# An antibody Fv against a helical face of an EthD domain

The most distinctive residue of this site was a lysine, a positive charge set among the glutamates and glutamines of a helical surface. It belonged to the target, an EthD domain-containing protein from Pleosporales.

Target sequence: MPYTIAAFVTRKPTLSPTDFQAAYENHVPFLRDTVGSGAPETFTRQYVRRAKADPKGLKPVSFTDSQEVFNHDLIAYMTFRDEEHAQVFQQAYEENKQAIGEKVAEFAELSQFQVIAFHDAISD

Starting Fv: VH: QITLKESGPTLVKPTQTLTLTCTVSGFSHLGVLYNWIRQPPGKALEWLGVIFFNGKKKYNAAFMSRLTITKDNSKNQVVLTMNNMDPVDTATYYCARELFRFFFFRRFYWGQGTLVTVSS VL: DIQMTQSPSSLSASVGDRVTITCKASQDILLSLAWYQQKPGKAPKLLIYDVKRRETGVPDRFSGSGYGTDFTFTISSLQPEDIATYFCQQDYKYPFTFGQGTKLEIK

Folding the sequences together gives this model.
Amino acid sequence: MPYTIAAFVTRKPTLSPTDFQAAYENHVPFLRDTVGSGAPETFTRQYVRRAKADPKGLKPVSFTDSQEVFNHDLIAYMTFRDEEHAQVFQQAYEENKQAIGEKVAEFAELSQFQVIAFHDAISD
Amino acid sequence: QITLKESGPTLVKPTQTLTLTCTVSGFSHLGVLYNWIRQPPGKALEWLGVIFFNGKKKYNAAFMSRLTITKDNSKNQVVLTMNNMDPVDTATYYCARELFRFFFFRRFYWGQGTLVTVSS
Amino acid sequence: DIQMTQSPSSLSASVGDRVTITCKASQDILLSLAWYQQKPGKAPKLLIYDVKRRETGVPDRFSGSGYGTDFTFTISSLQPEDIATYFCQQDYKYPFTFGQGTKLEIK
Repeated sequence: MPYTIAAFVTRKPTLSPTDFQAAYENHVPFLRDTVGSGAPETFTRQYVRRAKADPKGLKPVSFTDSQEVFNHDLIAYMTFRDEEHAQVFQQAYEENKQAIGEKVAEFAELSQFQVIAFHDAISD
Repeated sequence: QITLKESGPTLVKPTQTLTLTCTVSGFSHLGVLYNWIRQPPGKALEWLGVIFFNGKKKYNAAFMSRLTITKDNSKNQVVLTMNNMDPVDTATYYCARELFRFFFFRRFYWGQGTLVTVSS
Repeated sequence: DIQMTQSPSSLSASVGDRVTITCKASQDILLSLAWYQQKPGKAPKLLIYDVKRRETGVPDRFSGSGYGTDFTFTISSLQPEDIATYFCQQDYKYPFTFGQGTKLEIK
């Protein structure tokens, strides 16, 4: 059974959305090499559209009015062959947590990191 | 519900080898990391080592010359072996597991612990 | 190895008091810090992981903050059942290391 997780990543406030995207995309090969055989079968990066909507800066392009602002800049989907494959990824990540964390800290707010798992996708 | 139970001798003489077994009960075998951690009486916890689900190990350098961690998946057991025990190794020994289902967030779940006394 | 230094070593406070315990790492550990409660004769109980994330079932009065090398654990309103030793742990790199603990007593 395929196993999918998504990571929600927030840019550092000192980076533009464009600079954040460039930094994360440069990080992707490093992450793949670091996790080796644990690398996900698919690794999709969905960058949140942002527009200048007030004097304070960029807001996500949102189709709902909410008191809580969506504050992530990236939803990164990783799909593995099965849960065992995802666990190989996890082990490699844990073995290299310091090196990965140091690089991610250059462009992302680690305190805003969220990771969730999904049931199998259902589509038409 | 997954539980961890440490078992082995409670008294060991100096220079002897300590062997402790952590028995995992409930449903979970693959993809679980097992740690051994000890606490000398009245002192801070000391991490001893970890065994990964692929059999790789990492040991605390202070103990690695006399420390071995193995696992037997057929018996749902993780084994700690520590050679050349000394009275300063008197401590409560815990096995602890990490829940892989919560990726990226390291959280230890501890056994009850077993007190090992090293004395003549 | 990363050394974890807690302050204070012991603390006496009244029910309802705000209690603060600090933990300092000898090097930058980003957000890789956990807080544990340990009662006599019991295994450690995880309260907080990744600095501020509360474990399931842990009351709201327990909280954490910090980043890098300086971390704080707070009990907003001390309860009688909170008598325990509290300690921090870094999980940034091996070997994982623990603070020496803070013994909390109620007056």

All structures and binding effects here came from computation, not measurement. Numbering runs sequentially along each chain rather than by an antibody scheme. Antibody residues are labelled heavy or light, and all others belong to the target. Each mutant was made from the best design so far, called the parent.

In the starting model, that lysine, Lys97, formed a salt bridge with light Asp91. Heavy Arg106 paired with Glu94 and heavy Lys56 with Glu95. The CDR-H2 aromatics lay against Gln87, Gln91 and Glu95, while the CDR-L1 leucines covered Leu110.

## CDR-H3 and the neighbouring loops

Predicted binding after heavy F53L, F103Y and F104M with light K93L was weaker. Heavy Phe53 had rested against Gln87 and Gln91, whereas the other replaced residues had made little or no contact. Losing that ring may have mattered, but the mutant could not be placed reliably on the target, so the cause remained open.

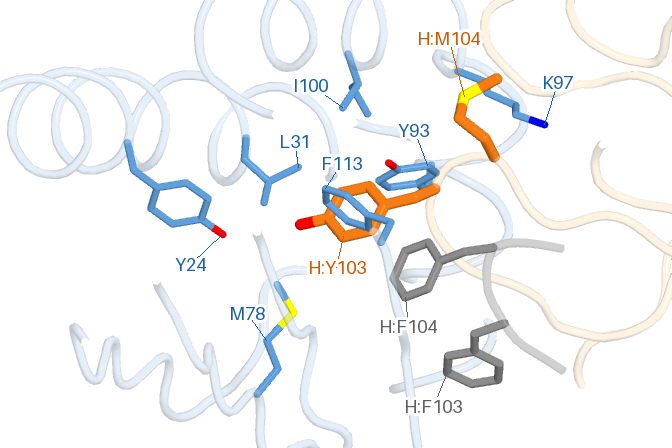
Heavy F103Y and F104M, overlaid on the parent's pose near Tyr93, Lys97 and Phe113, with old side chains gray, new ones orange and target residues blue. In every panel, a dashed line is a polar contact in that particular model; the text goes by what most predictions agree on, which may be fewer bonds.

What happened to predicted binding with heavy F104L and R106K was that it stayed about level. Heavy Phe104 had only grazed Lys97, and leucine was similarly peripheral. Lysine at heavy 106 preserved the salt bridge to Glu94, so little seemed to have changed. The starting design remained the parent.

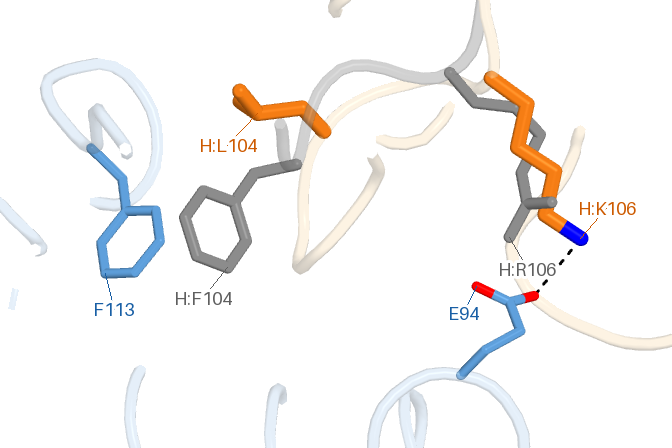
Heavy F104L and R106K near Glu94 and Phe113, with the parent overlaid on the new pose.

When heavy R101P and light Y92F were introduced, we saw tighter predicted binding. Heavy Arg101 had lacked a steady partner, while proline settled against Gln90. Light Phe92 gave up the tyrosine's hydrogen bond to Glu102 but lay against both it and Gln98. Heavy Phe102, Phe103 and Phe104 gained contacts with Gln90, Val115 and Gly101, respectively. Proline restricts the backbone and may have reshaped CDR-H3, although neither replacement was tested alone. Both were carried forward.

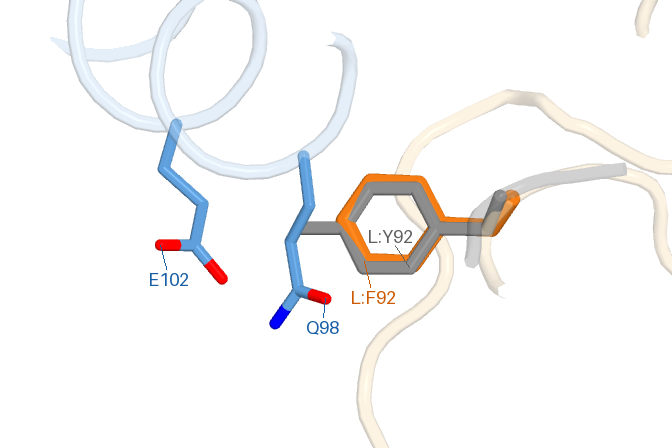
Light Y92F beside Gln98 and Glu102.

Modelled binding after heavy F53Y and light S32N was stronger. Heavy Tyr53 kept the ring's packing and added hydrogen bonding to the target backbone at Gln87 and Gln91. Light Asn32, longer than serine, reached Lys97 with a hydrogen bond. Meanwhile heavy Phe104 left Gly101 and now sat in a hydrophobic pocket of Ile5, Phe89, Tyr93, Phe113 and Val115. Either the polar contacts or that burial could have contributed. This mutant became the parent.

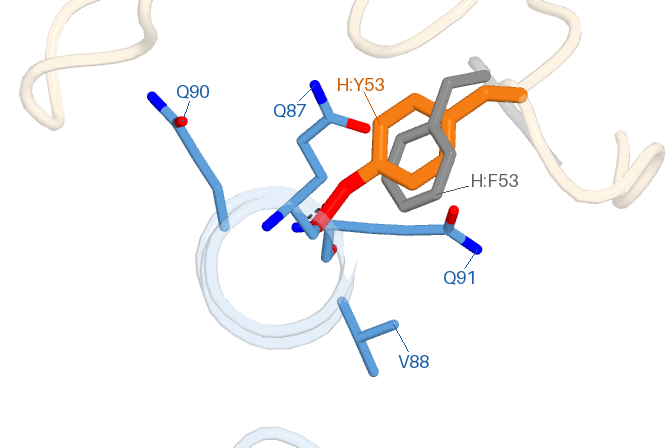
Heavy F53Y beside Gln87, Val88, Gln90 and Gln91.

## The hydrophobic pocket and the light-chain edge

With heavy L30P, N54D and F104Y plus light D91Y, computed binding went down sharply. No reliable pose emerged, so only the parent's contacts offered clues. The replacements put a hydroxyl on the pocket-bound ring, a charge on Gln91's partner, a proline where leucine had met Glu84 and Gln87, and a bulky ring in place of an acid near Lys97. Any of these could have been costly.

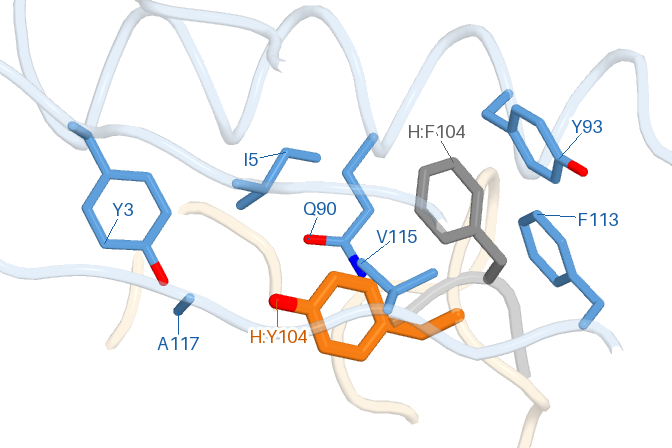
Heavy F104Y, overlaid on the parent's pose among Ile5, Tyr93, Phe113 and Val115.

Introducing heavy F104L and light K52N gave much looser predicted binding. Of the pocket residues, heavy Leu104 held only Phe113, which heavy Phe105 no longer packed against. Light Asn52 lost the lysine's contact with Ser111. The same leucine had been tolerated earlier, plausibly because the phenylalanine had not yet occupied the pocket and there was less to lose.

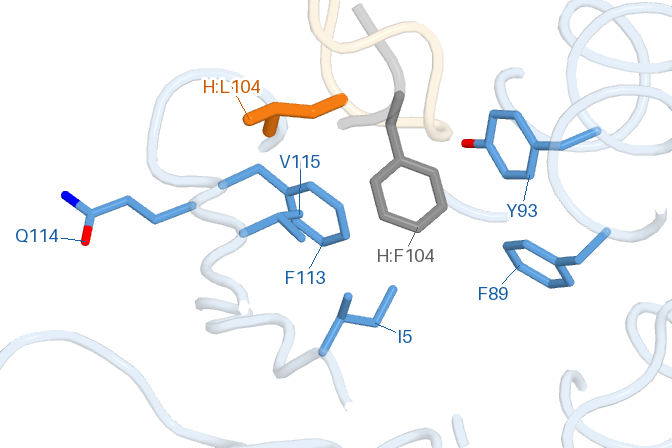
Heavy F104L among Ile5, Phe89, Tyr93, Phe113 and Val115.

Predicted binding after heavy N54D with light R53L, D91S and F92N was far weaker. In the parent, light Arg53 had hydrogen-bonded to the Phe113 backbone, light Phe92 had covered Gln98 and Glu102, and heavy Asn54 had bonded to Gln91. A leucine side chain cannot donate a hydrogen bond, and asparagine offers less surface than a ring, but the mutant's placement was too uncertain to confirm either explanation.

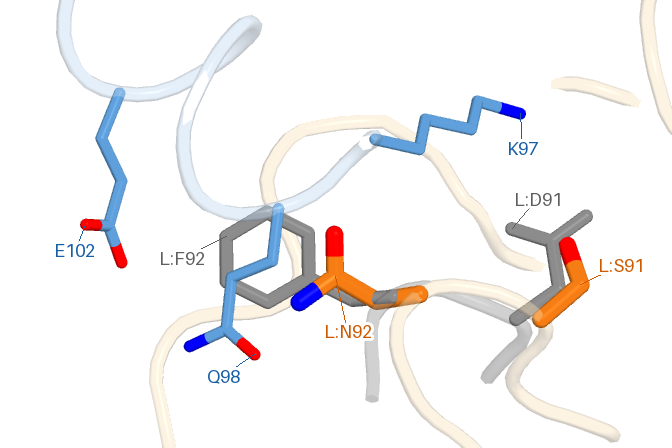
Light F92N and D91S near Lys97, Gln98 and Glu102.

## The helical face from Glu83 to Lys97

What heavy L30P and P101E with light N32V and Y94F did to predicted binding was to lower it. Heavy Pro30 lost the packing against Glu84 and Gln87, and heavy Glu101 found no stable partner. Light Val32 could not keep the hydrogen bond to Lys97, while light 94 stayed marginal. Heavy Phe104, though unchanged, lost Ile5, Phe89 and Val115, suggesting that its seating depended on other loop residues.

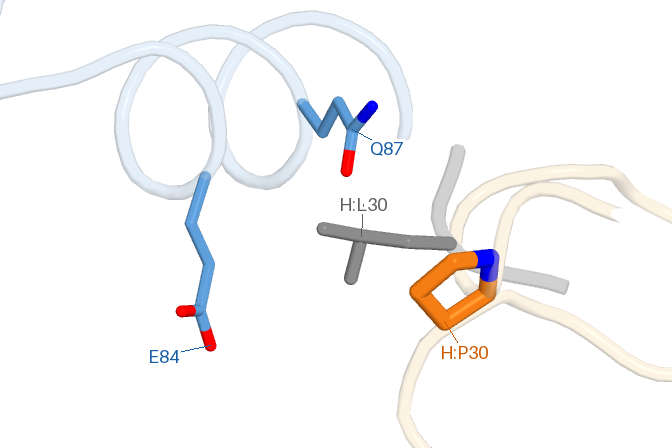
Heavy L30P near Glu84 and Gln87.

When heavy P101L and R106D went in, we saw looser modelled binding. Heavy Arg106 had engaged Glu94 through a salt bridge, packing and a hydrogen bond to its backbone. Aspartate paired with Lys97 instead, but at the price of a like charge beside Glu94. Heavy Leu101 merely brushed Val115, and heavy Phe104 again lost much of the pocket, so charge reversal was only one possible cause.

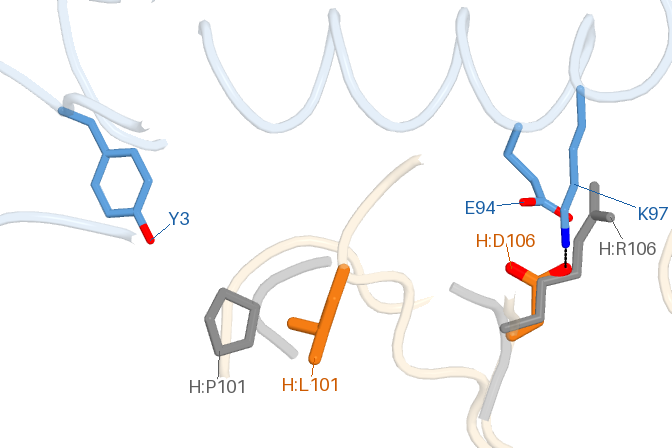
Heavy R106D and P101L with Tyr3, Glu94 and Lys97.

Computed binding after heavy L30T and R106K was weaker. The smaller heavy Thr30 only skimmed Glu83 and Gln87. Heavy Lys106 retained the Glu94 salt bridge without the arginine's packing or its hydrogen bond to the backbone. Both positions thus gave up contact, and their shares of the loss could not be separated.

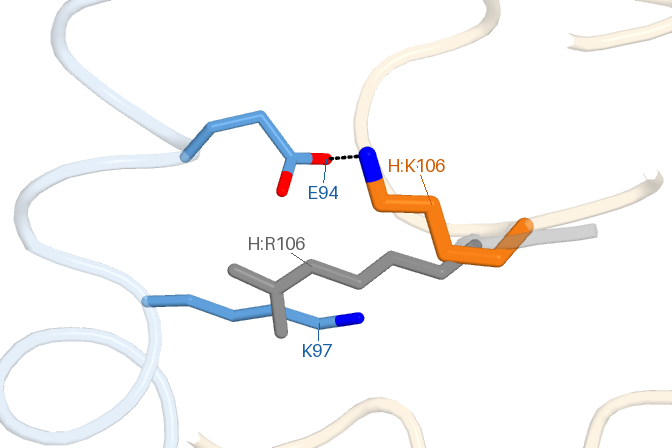
Heavy R106K beside Glu94 and Lys97.

With heavy G31A and R106K plus light K52T and F92H, predicted binding went down. Heavy Ala31 traded glycine's backbone hydrogen bond to Gln87 for packing, heavy Lys106 again held Glu94 by charge alone, and light Thr52 lost Ser111. Light His92 added a hydrogen bond to Glu102, and heavy Phe102 took over Ile5 and Phe89 from heavy Phe104, but these apparently did not compensate.

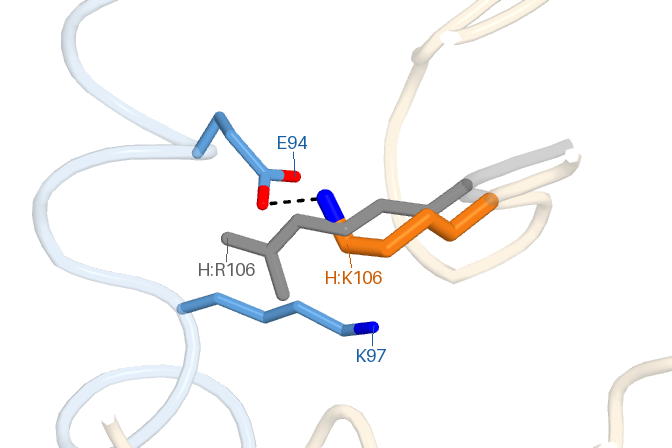
Heavy R106K with Glu94 and Lys97.

## CDR-H2, Gln91 and the pocket

On introducing heavy N54Q, K56Y, P101M and F102G, we saw far looser predicted binding. The pose shifted, with heavy Gln54 bonding to Glu83 and Gln87 instead of Gln91. Heavy Tyr56 lay against Gln91, leaving Glu95 without its salt bridge. Heavy Met101 made no lasting contact, and heavy Gly102 lost the backbone hydrogen bond to Gln90. Removing a proline while adding a glycine may also have made CDR-H3 too flexible.

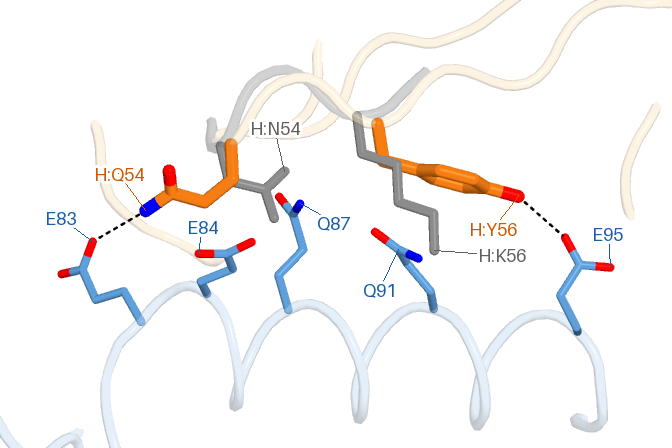
Heavy N54Q and K56Y near Glu83, Gln87, Gln91 and Glu95, with the parent overlaid on the new pose.

Modelled binding after heavy N54S and F104L was much weaker. Heavy Ser54 still hydrogen-bonded to Gln91, which cast suspicion on the pocket. There heavy Leu104 packed only against Phe113, although its backbone bonded to Lys97. Heavy Phe103 moved onto Phe89 and Tyr93, seemingly an inadequate substitute.

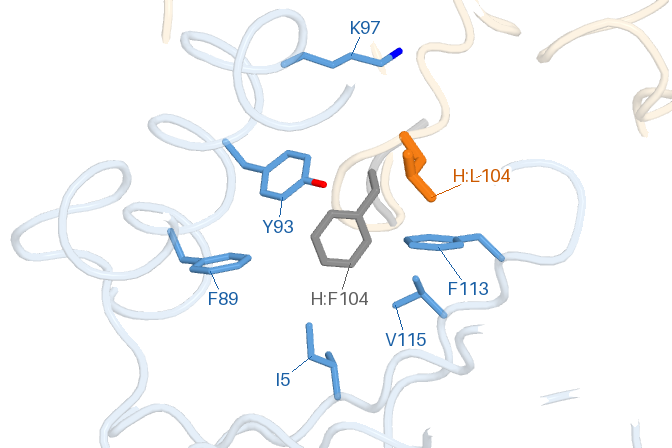
Heavy F104L with Ile5, Phe89, Tyr93, Lys97 and Phe113.

What happened to predicted binding with heavy G31L and F104M was that it fell steeply. Heavy Leu31 touched Gln87 but lost the backbone hydrogen bond. Heavy Met104 kept Tyr93 and Phe113 while missing Ile5, Phe89 and Val115. Together with the leucine mutants, this suggested that the pocket needed a broad, flat ring as well as hydrophobicity.

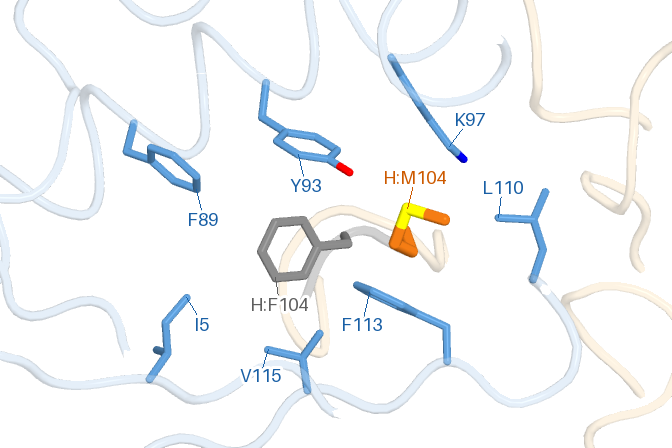
Heavy F104M among Ile5, Phe89, Tyr93, Phe113 and Val115.

## CDR-H1 and the helix glutamates

Introducing heavy H29L and R106K gave looser computed binding. Heavy His29 had made no consistent contact, and leucine scarcely reached Gln87. Heavy Lys106 kept the salt bridge but shed the arginine's other contacts with Glu94. That was the visible loss, though an effect on the shape of CDR-H1 could not be excluded.

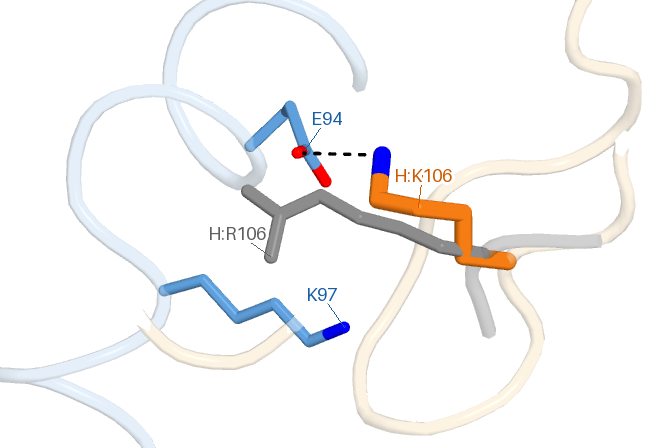
Heavy R106K near Glu94 and Lys97.

Predicted binding after heavy L30R, N54T, F102Y and R106K was stronger. Heavy Arg30 exchanged leucine's packing for a salt bridge to Glu83, a sensible match for this acidic end of the helix. Heavy Thr54 both bonded to and packed against Gln91. Heavy Phe100 gained Tyr3 and Ala86, and light Asp91 gained a backbone hydrogen bond to Lys97. Against that, heavy Tyr102 had no steady contact, heavy Lys106 kept only its salt bridge, and some light-chain packing was lost. The gains presumably outweighed the losses, and all the replacements were kept.

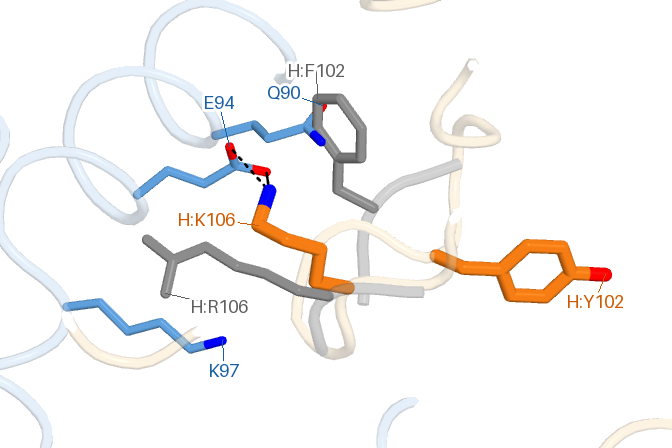
Heavy R106K and F102Y with Gln90, Glu94 and Lys97.

## The whole interface

That last mutant was the best overall, with a confidently modelled interface and far stronger predicted binding than the start. It carried heavy L30R, F53Y, N54T, R101P, F102Y and R106K, with light S32N and Y92F.

Final Fv: VH: QITLKESGPTLVKPTQTLTLTCTVSGFSHRGVLYNWIRQPPGKALEWLGVIFYTGKKKYNAAFMSRLTITKDNSKNQVVLTMNNMDPVDTATYYCARELFPYFFFKRFYWGQGTLVTVSS VL: DIQMTQSPSSLSASVGDRVTITCKASQDILLNLAWYQQKPGKAPKLLIYDVKRRETGVPDRFSGSGYGTDFTFTISSLQPEDIATYFCQQDFKYPFTFGQGTKLEIK

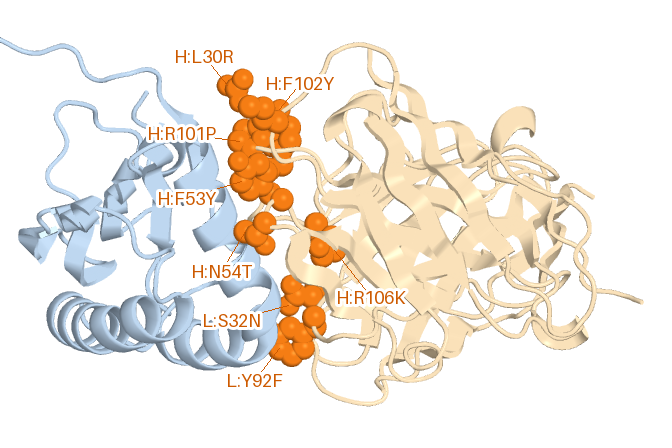
The final complex, with the target pale blue, the binder pale orange and side chains that differ from the start as orange spheres.

Because replacements always came in groups, the preferences at single positions remained inferences. The predictions most consistently favored phenylalanine at heavy 104, seated among Ile5, Phe89, Tyr93, Phe113 and Val115, flanked by heavy Phe103 and Phe105 and perhaps positioned by heavy Pro101.

Along the helix, they favored positive side chains at heavy 30, 56 and 106, facing Glu83, Glu95 and Glu94, respectively. At heavy 106, arginine could make richer contacts, but lysine sufficed in the best design. Aromatics at heavy 52, 53 and 100 covered the helix, with a small, neutral hydrogen-bonding residue at heavy 54 for Gln91. Light Asn32 and Asp91 met Lys97, light Phe92 covered Gln98, light Leu30 and Leu31 covered Leu110, and light Arg53 held the Phe113 backbone.

The predictions disfavored mutants that placed an acid at heavy 54 or 106, enlarged heavy Gly31, or stripped Glu95 or Lys97 of a polar partner. Above all, they favored leaving heavy Phe104 alone once it had filled the pocket.